# Substitutions in a minibinder against a Streptomyces L,D-transpeptidase

The target was an L,D-transpeptidase from Streptomyces.

Target sequence: MRRLQQRLGVRPADGRATLRTYRFLVADKIRRDPAQRRACPAKPYRITCVDLTRQILWAQSGRRLVFDPVPVRSGRDGLETRRGWQRIYLRHRHHYSTIYHVPMPYAQFFNGGQALHGTRSDLFRSGSGGCVNLAVNDARRLYDLLQKGDRIYLWGTKPGTGG

Starting binder sequence: HSGLSSSERAQKQAEYEALEREEDELDRRYQALFKIIEEFRKQGGQVPPEKKQKAEQEMKEAFREFEENNEKFNKLLQ

Predicted starting complex, target first:
Amino acid sequence: MRRLQQRLGVRPADGRATLRTYRFLVADKIRRDPAQRRACPAKPYRITCVDLTRQILWAQSGRRLVFDPVPVRSGRDGLETRRGWQRIYLRHRHHYSTIYHVPMPYAQFFNGGQALHGTRSDLFRSGSGGCVNLAVNDARRLYDLLQKGDRIYLWGTKPGTGG
Amino acid sequence: HSGLSSSERAQKQAEYEALEREEDELDRRYQALFKIIEEFRKQGGQVPPEKKQKAEQEMKEAFREFEENNEKFNKLLQ
């Protein structure tokens, strides 16, 4: 277990089987196997893909990866993240939410108050208030890749939610 | 869509541009409201509470309008 965790870049590398370890295994499978990405549309433009069932985000142009798969945390039961086609319409590098009373670094809004944004919270516990949380470094890299008007496609159902 | 007449393409382009202008207006309104709320947060209540509350309410409305405008974009671009 510990050697597998080290190969995948999982921290801590303590040999315990965890949701964190499993999620990075899934991200690695999606990266290595194009068939794992077929649920996200292939278009001649960049799409951010959010698999809510597996809690993984990537981006592609056509079938080419332009942002490698990373773990995310989406909305909890009763506050589900919206599915379907979305687009980024508002971006803030240093946003602060007055609704949730938290920093939202690298915020990219796609549906009402729901955004892609960074968090220092544990991505592998519970759920968000509807946003798609990323590790801060992943959110920064995604923010620098995307722009207003970029499309997002979200599908599936986060485990433990009503849909 | 490749099957559209030149008149239909022009109409769709005009609709797209109108949605862009509406989005830019909403963005300007949101940024102005955000500055008010940030000023309150930084100054520890120097902004009158009723002004902060009004700005927060208007931001919620702006998010609704963003969602409506974005749905029009999604329909147009499908």

All structures and binding effects described here were predicted by computation, and none was measured in the laboratory.

1. The first candidate, Asp24Gly with Phe73Leu, underperformed its parent, the starting binder, in silico. Asp24 on helix 1 had formed a salt bridge with target Lys148, and Phe73 on helix 2 had rested against target Arg87. The candidate could not be placed reliably on the target. Glycine removed the charge and tends to loosen a helix, while leucine offered less surface, so either could have contributed.

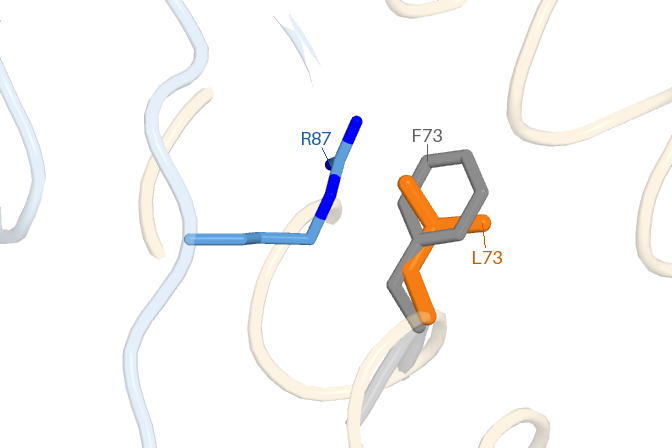
Phe73Leu laid onto the parent's pose beside target Arg87, with the old side chain gray, the new one orange and the target blue. Each close-up shows one of several predicted models, with close polar atoms joined by dashes; the description keeps to bonds found in a majority of the models.

2. Gln31Ser and Arg41Val, both on helix 1, were together predicted to diminish binding. Gln31 had hydrogen-bonded to target His92, and Arg41 had lain against target Tyr96. No dependable complex emerged, perhaps because the shorter side chains could not span the same distances.

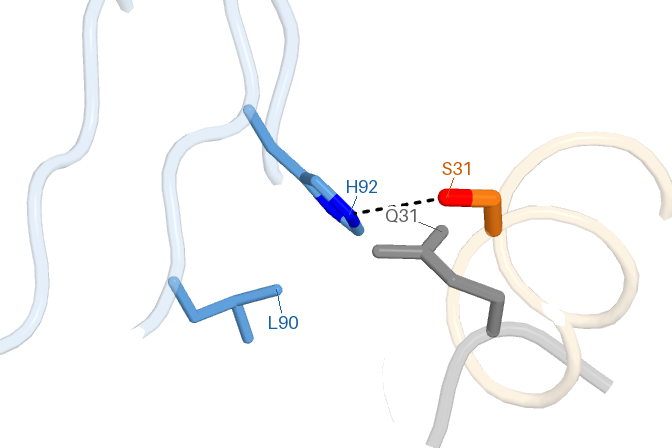
Gln31Ser with target Leu90 and His92.

3. With Glu67Gln and Asn70Ala on helix 2, the binder underperformed in silico. Glu67 had only grazed target Arg82, Asn111 and Gly112, whereas Asn70 had hydrogen-bonded to target Arg87 and contacted Tyr89. The binding mode became uncertain. Alanine has no side-chain hydrogen-bonding group, making it the likelier cause, although the two changes were not separated.

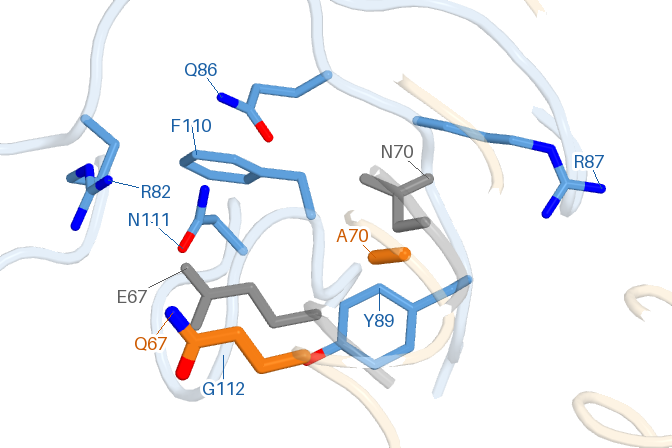
Asn70Ala and Glu67Gln among target residues including Arg82, Arg87, Tyr89 and Asn111.

4. Pairing Glu23Val with Glu38Lys diminished predicted binding. On helix 1, Glu23 had made a salt bridge with target Arg87 and leaned on Tyr89, while Glu38 had just brushed target Tyr96. The candidate found no convincing placement. Both substitutions removed negative charge, which may have been unhelpful at a site bearing several basic side chains.

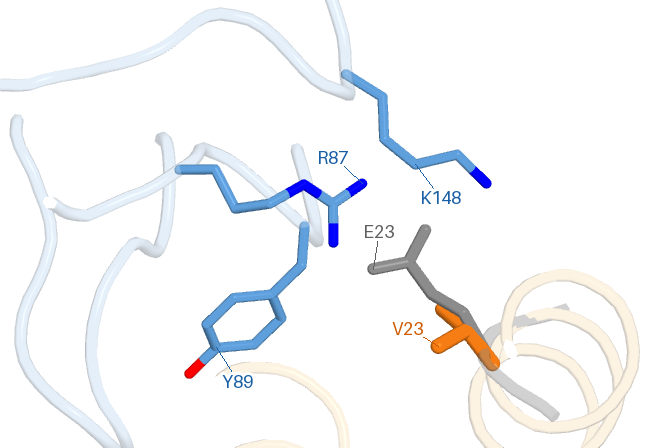
Glu23Val laid onto the parent's pose, with target Arg87, Tyr89 and Lys148.

5. A candidate carrying Glu23Asn and Asn74Trp underperformed the parent in silico. Neutral asparagine could not reproduce the salt bridge from Glu23 to target Arg87. On helix 2, Asn74 had hydrogen-bonded to the backbone of target Trp85, and a bulky indole might have been hard to fit so near that strand. The model was too uncertain to confirm this.

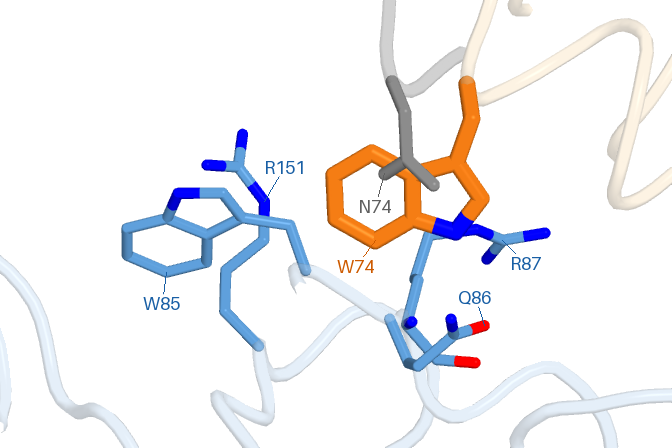
Asn74Trp with target Trp85, Gln86, Arg87 and Arg151.

6. Asp24Ala, Glu67Gly and Phe73Glu were jointly predicted to diminish binding, and the starting binder remained the parent. The candidate gave up the acid paired with target Lys148, a glancing contact near target Arg82, and the ring against target Arg87. Glutamate at 73 might in principle have paired with that arginine, but no reliable arrangement appeared.

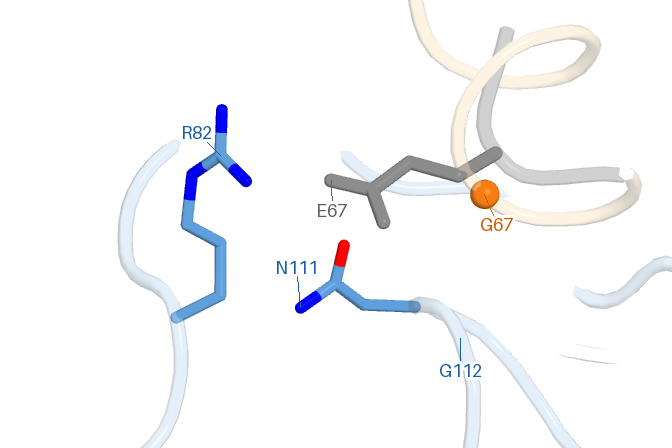
Glu67Gly with target Arg82, Asn111 and Gly112.

7. The combination of Glu38Met, Glu67Gly and Phe73Met outperformed the parent in silico and replaced it. Met38 settled against target Tyr96, which glutamate had hardly reached, and Met73 kept the contact with target Arg87. Gly67 made no lasting contact. Methionine's flexible, nonpolar chain plausibly suited both an aromatic ring and the aliphatic stem of an arginine. Since Glu67Gly also appeared in candidate 6, it evidently did not decide the outcome by itself.

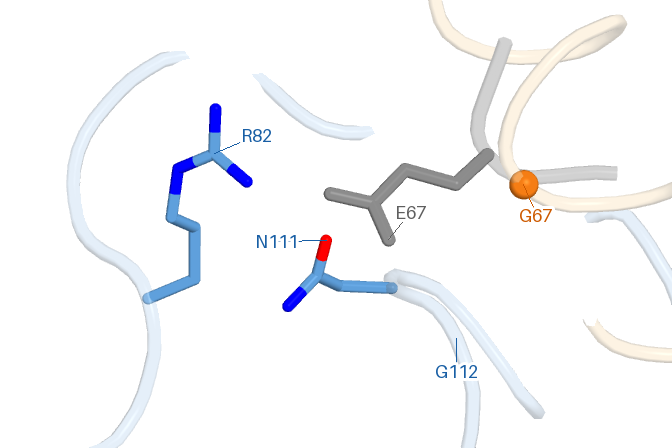
Glu67Gly shown against target Arg82, Asn111 and Gly112.

8. Tyr16Leu, Tyr30Ser and Arg41Met, all on helix 1, lowered predicted binding relative to the new parent. Leu16 lost a marginal contact with target Arg87, and Met41 still lay against target Tyr96. The clearest change was at 30, where tyrosine had covered target Leu90 and His92 and serine scarcely reached them. That lost surface was the most plausible explanation.

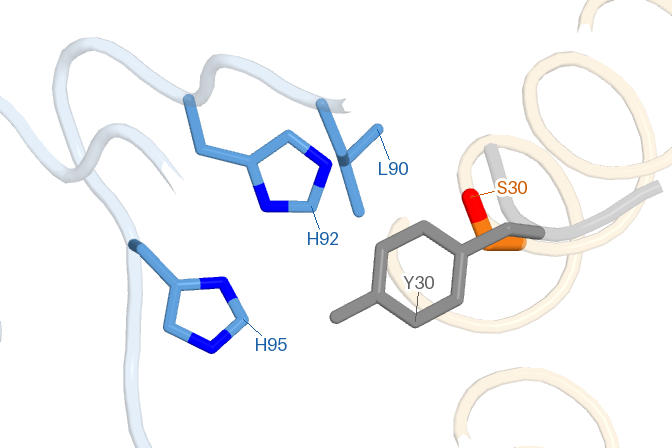
Tyr30Ser with target Leu90, His92 and His95.

9. Glu23Ser, Asp24Glu and Gln78Ser left predicted binding about unchanged, and the parent was kept. The salt bridges from 23 and 24 to target Arg87 and Lys148 disappeared, as did the faint touch of the C-terminal residue on target Trp85. The binder also shifted. Its Asp27 traded a salt bridge with target Lys148 for a hydrogen bond to His92. Its Tyr30 left target Leu90 and hydrogen-bonded to His95 and the Tyr96 backbone, while its Phe34 came off target His92. The new bonds may have offset the losses.

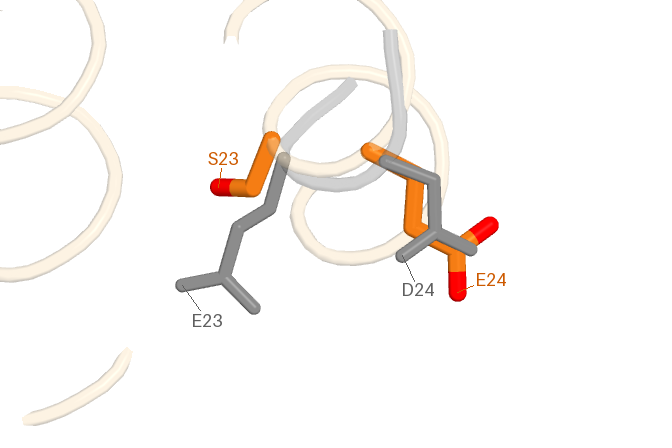
Glu23Ser and Asp24Glu, with the old binder laid onto the new pose and no target residue near enough to be drawn.

10. His1Ser, Gln31Asp, Phe34Asp and Glu71Ala were predicted to diminish binding sharply. Binder His1 had made no persistent contact, but Gln31 had bonded to target His92, Phe34 had covered target His92 and His95, and Glu71 on helix 2 had paired with target Arg82. No credible complex was obtained. Exchanging a ring for a short, charged group at 34 was probably costly, though it was never tested alone.

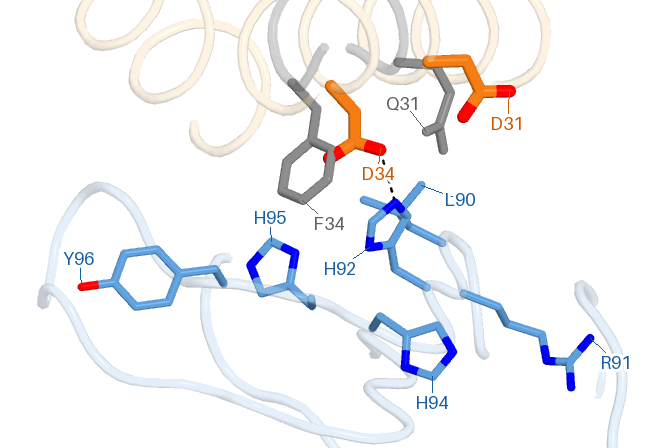
Phe34Asp and Gln31Asp beside target residues including His92, His94, His95 and Tyr96.

11. The candidate with Tyr30Leu, Asn70Glu, Asn74Trp and Leu77Ile underperformed by a wide margin in silico. In the parent, Tyr30 had contacted target Leu90 and His92, Asn74 had skimmed target Trp85 through Arg87, and Leu77 had met target Arg151. Asn70 had hydrogen-bonded to target Arg87 and the Phe110 backbone. Glutamate is longer and cannot donate hydrogen bonds as an amide does, so it may have disrupted that arrangement, but the candidate's placement was too doubtful to tell.

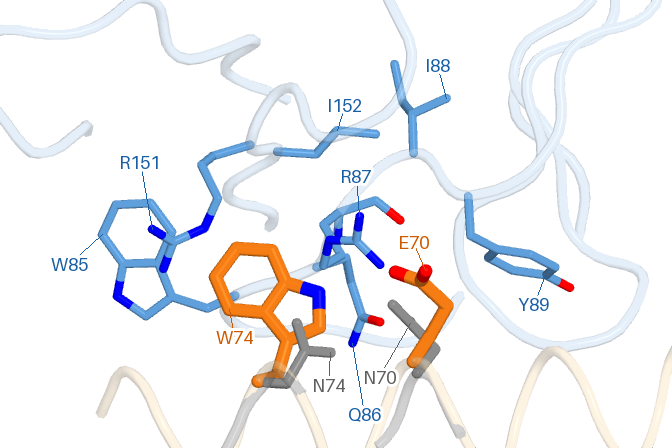
Asn70Glu and Asn74Trp laid onto the parent's pose, with target residues including Trp85, Arg87, Tyr89 and Arg151.

12. Phe34Ile with Phe66Met performed on a par with the parent in silico and was not carried forward. Ile34 held target His92 but lost His95, and Met66 on helix 2 preserved the contacts with target Tyr89 and Leu90. Elsewhere, binder Gln31 lost its hydrogen bond to target His92, Met38 left target Tyr96, and Glu71 parted from target Arg82. Nonpolar replacements seemed tolerable, although the contacts did not explain why these losses cost so little.

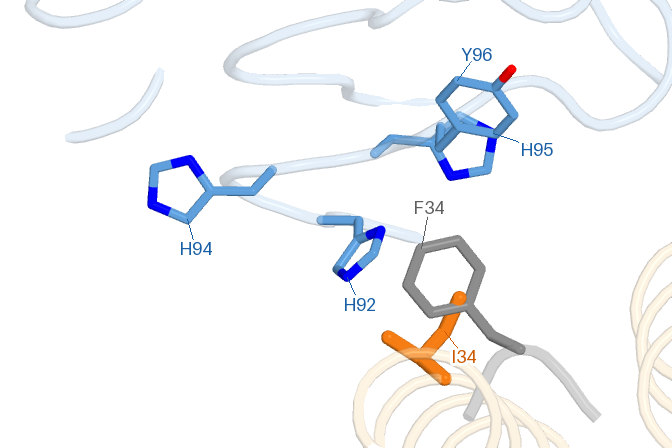
Phe34Ile with target His92, His94, His95 and Tyr96.

13. Introducing Tyr30His, Gln31Asn and Phe34Trp weakened predicted binding. All three original residues had met target His92, with Tyr30 also reaching target Leu90 and Phe34 reaching target His95. The resulting complex was poorly defined. Both ring positions stayed aromatic, which suggested that size and geometry mattered on this patch as well as chemical class.

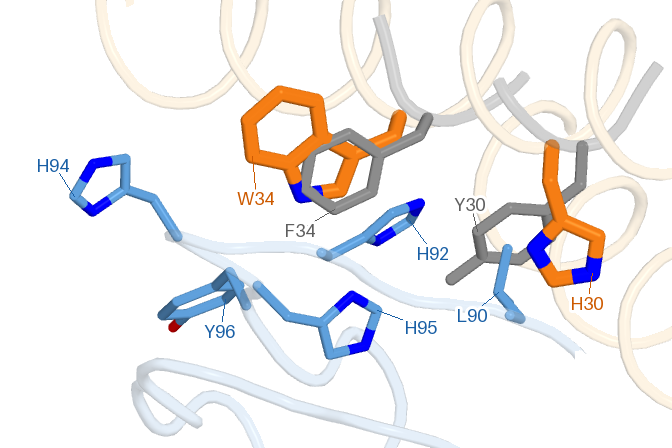
Phe34Trp and Tyr30His with target Leu90, His92, His94, His95 and Tyr96.

14. Leu33Ile, Phe34Tyr, Ile37Glu and Glu56Thr were predicted to boost binding greatly, and this candidate became the parent. Tyr34 kept the ring contacts with target His92 and His95 and added a hydrogen bond to the Tyr96 backbone. Glu37 stayed against target Thr98 and now hydrogen-bonded to it. On helix 2, Thr56 and the unchanged Lys60 picked up target Ile99, while residue 33 still had no stable contact. Binder Tyr30 gained hydrogen bonds to target His92 and His95 as Gln31 lost its bond to His92. Adding polar bonds without sacrificing packing probably helped, but no single substitution could be credited.

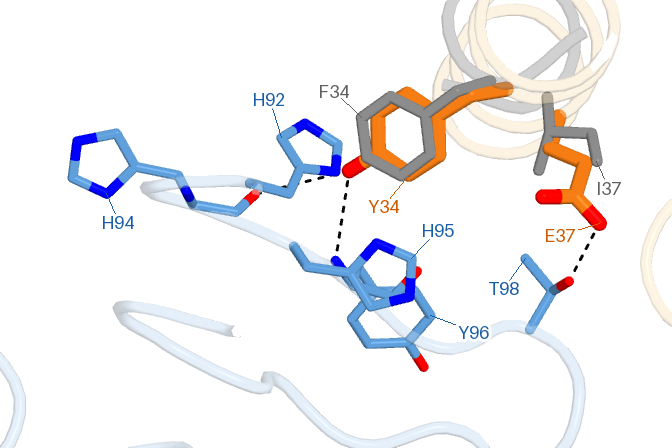
Phe34Tyr and Ile37Glu with target His92, His94, His95, Tyr96 and Thr98.

15. Against this parent, Arg41Val, Thr56Asn, Lys60Phe and Asn74Asp underperformed badly in silico. Arg41 had lain on target Tyr96, Thr56 and Lys60 had contacted target Ile99, and Asn74 now hydrogen-bonded to target Gln86. The candidate had no trustworthy binding mode. Valine may have been too short at 41, a rigid ring awkward at 60, or a charge unwelcome at 74.

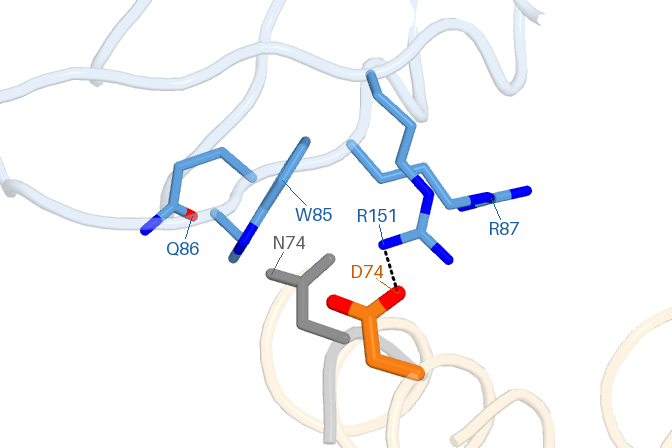
Asn74Asp with target Trp85, Gln86, Arg87 and Arg151.

16. A steep drop in predicted binding followed Tyr30Arg, Met38Arg, Phe66Met and Leu77Met. Tyr30 had covered target Leu90 and hydrogen-bonded to His92 and His95, while Met38 had met target Tyr96. Phe66 had contacted target Tyr89 and Leu90, and Leu77 target Arg151. The complex could not be modelled with confidence. Phe66Met had been tolerated in candidate 12, so suspicion fell more on the two arginines, which put positive charge where neutral side chains had fitted.

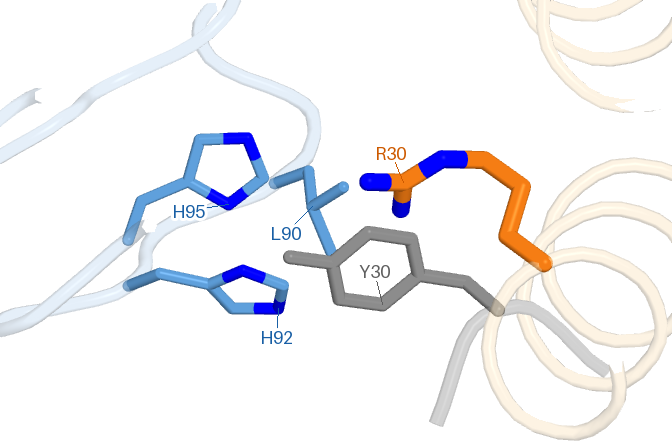
Tyr30Arg with target Leu90, His92 and His95.

17. Lys60Met with Asn74Val outperformed the parent in silico and was retained. Met60 kept the contact with target Ile99, presenting an uncharged chain to that nonpolar loop residue. Val74 gave up the hydrogen bond to target Gln86 but nestled against both Gln86 and Trp85. Alongside the tryptophan and aspartate candidates, this suggested a preference for compact, uncharged residues at 74, though the gain could have come from either substitution.

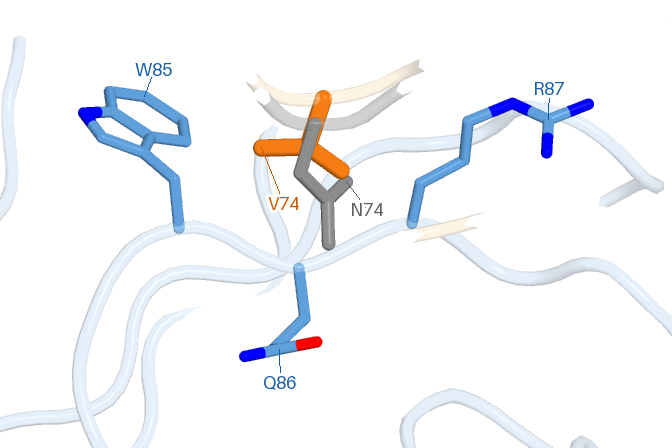
Asn74Val with target Trp85, Gln86 and Arg87.

Candidate 17 was the best design overall, with a confidently modelled interface and predicted binding far above that of the starting binder. It carried Leu33Ile, Phe34Tyr, Ile37Glu, Glu38Met, Glu56Thr, Lys60Met, Glu67Gly, Phe73Met and Asn74Val.

Final binder sequence: HSGLSSSERAQKQAEYEALEREEDELDRRYQAIYKIEMEFRKQGGQVPPEKKQKATQEMMEAFREFGENNEKMVKLLQ

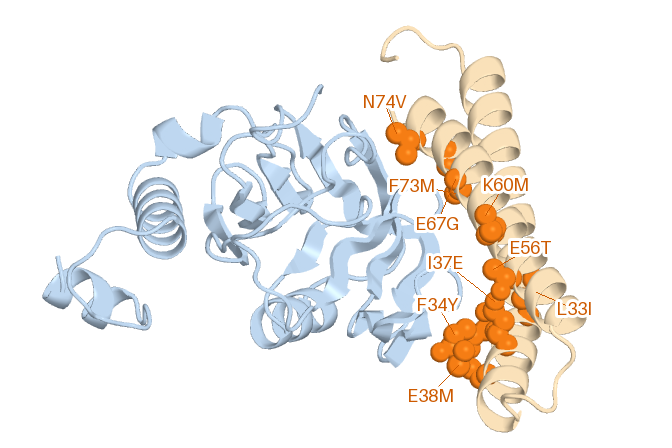
The final complex, with the target pale blue, the binder pale orange and the side chains that differ from the start as orange spheres.

On helix 1, the predictions favored tyrosines at binder positions 30 and 34, whose rings covered the target's His92 and His95 region while their hydroxyls could supply hydrogen bonds. Further along, they favored a hydrogen-bonding glutamate at 37 for target Thr98, and long side chains, Met38 and Arg41, against target Tyr96. Binder Glu23 and Asp24 paired with the target's Arg87 and Lys148 patch, although a shifted binder managed comparably without those bridges.

On helix 2, the predictions favored mostly nonpolar contacts. Binder Met60 met target Ile99, Phe66 met target Tyr89 and Leu90, and the never-varied Phe63 lay across target Leu90, Phe109, Gly112 and Gly113. Flexible Met73 faced target Arg87, compact Val74 faced target Trp85 and Gln86, and Leu77 faced target Arg151. Among these, binder Asn70 provided an amide for hydrogen bonds to target Arg87 and the Phe110 backbone, and Glu71 an acid for target Arg82.

The predictions disfavored candidates that replaced binder Tyr30 or Asn70, put aspartate or tryptophan at 34 or 74, shortened 41 to valine, or placed a basic residue at 38. Because every candidate carried several substitutions, these preferences remained inferences from combinations.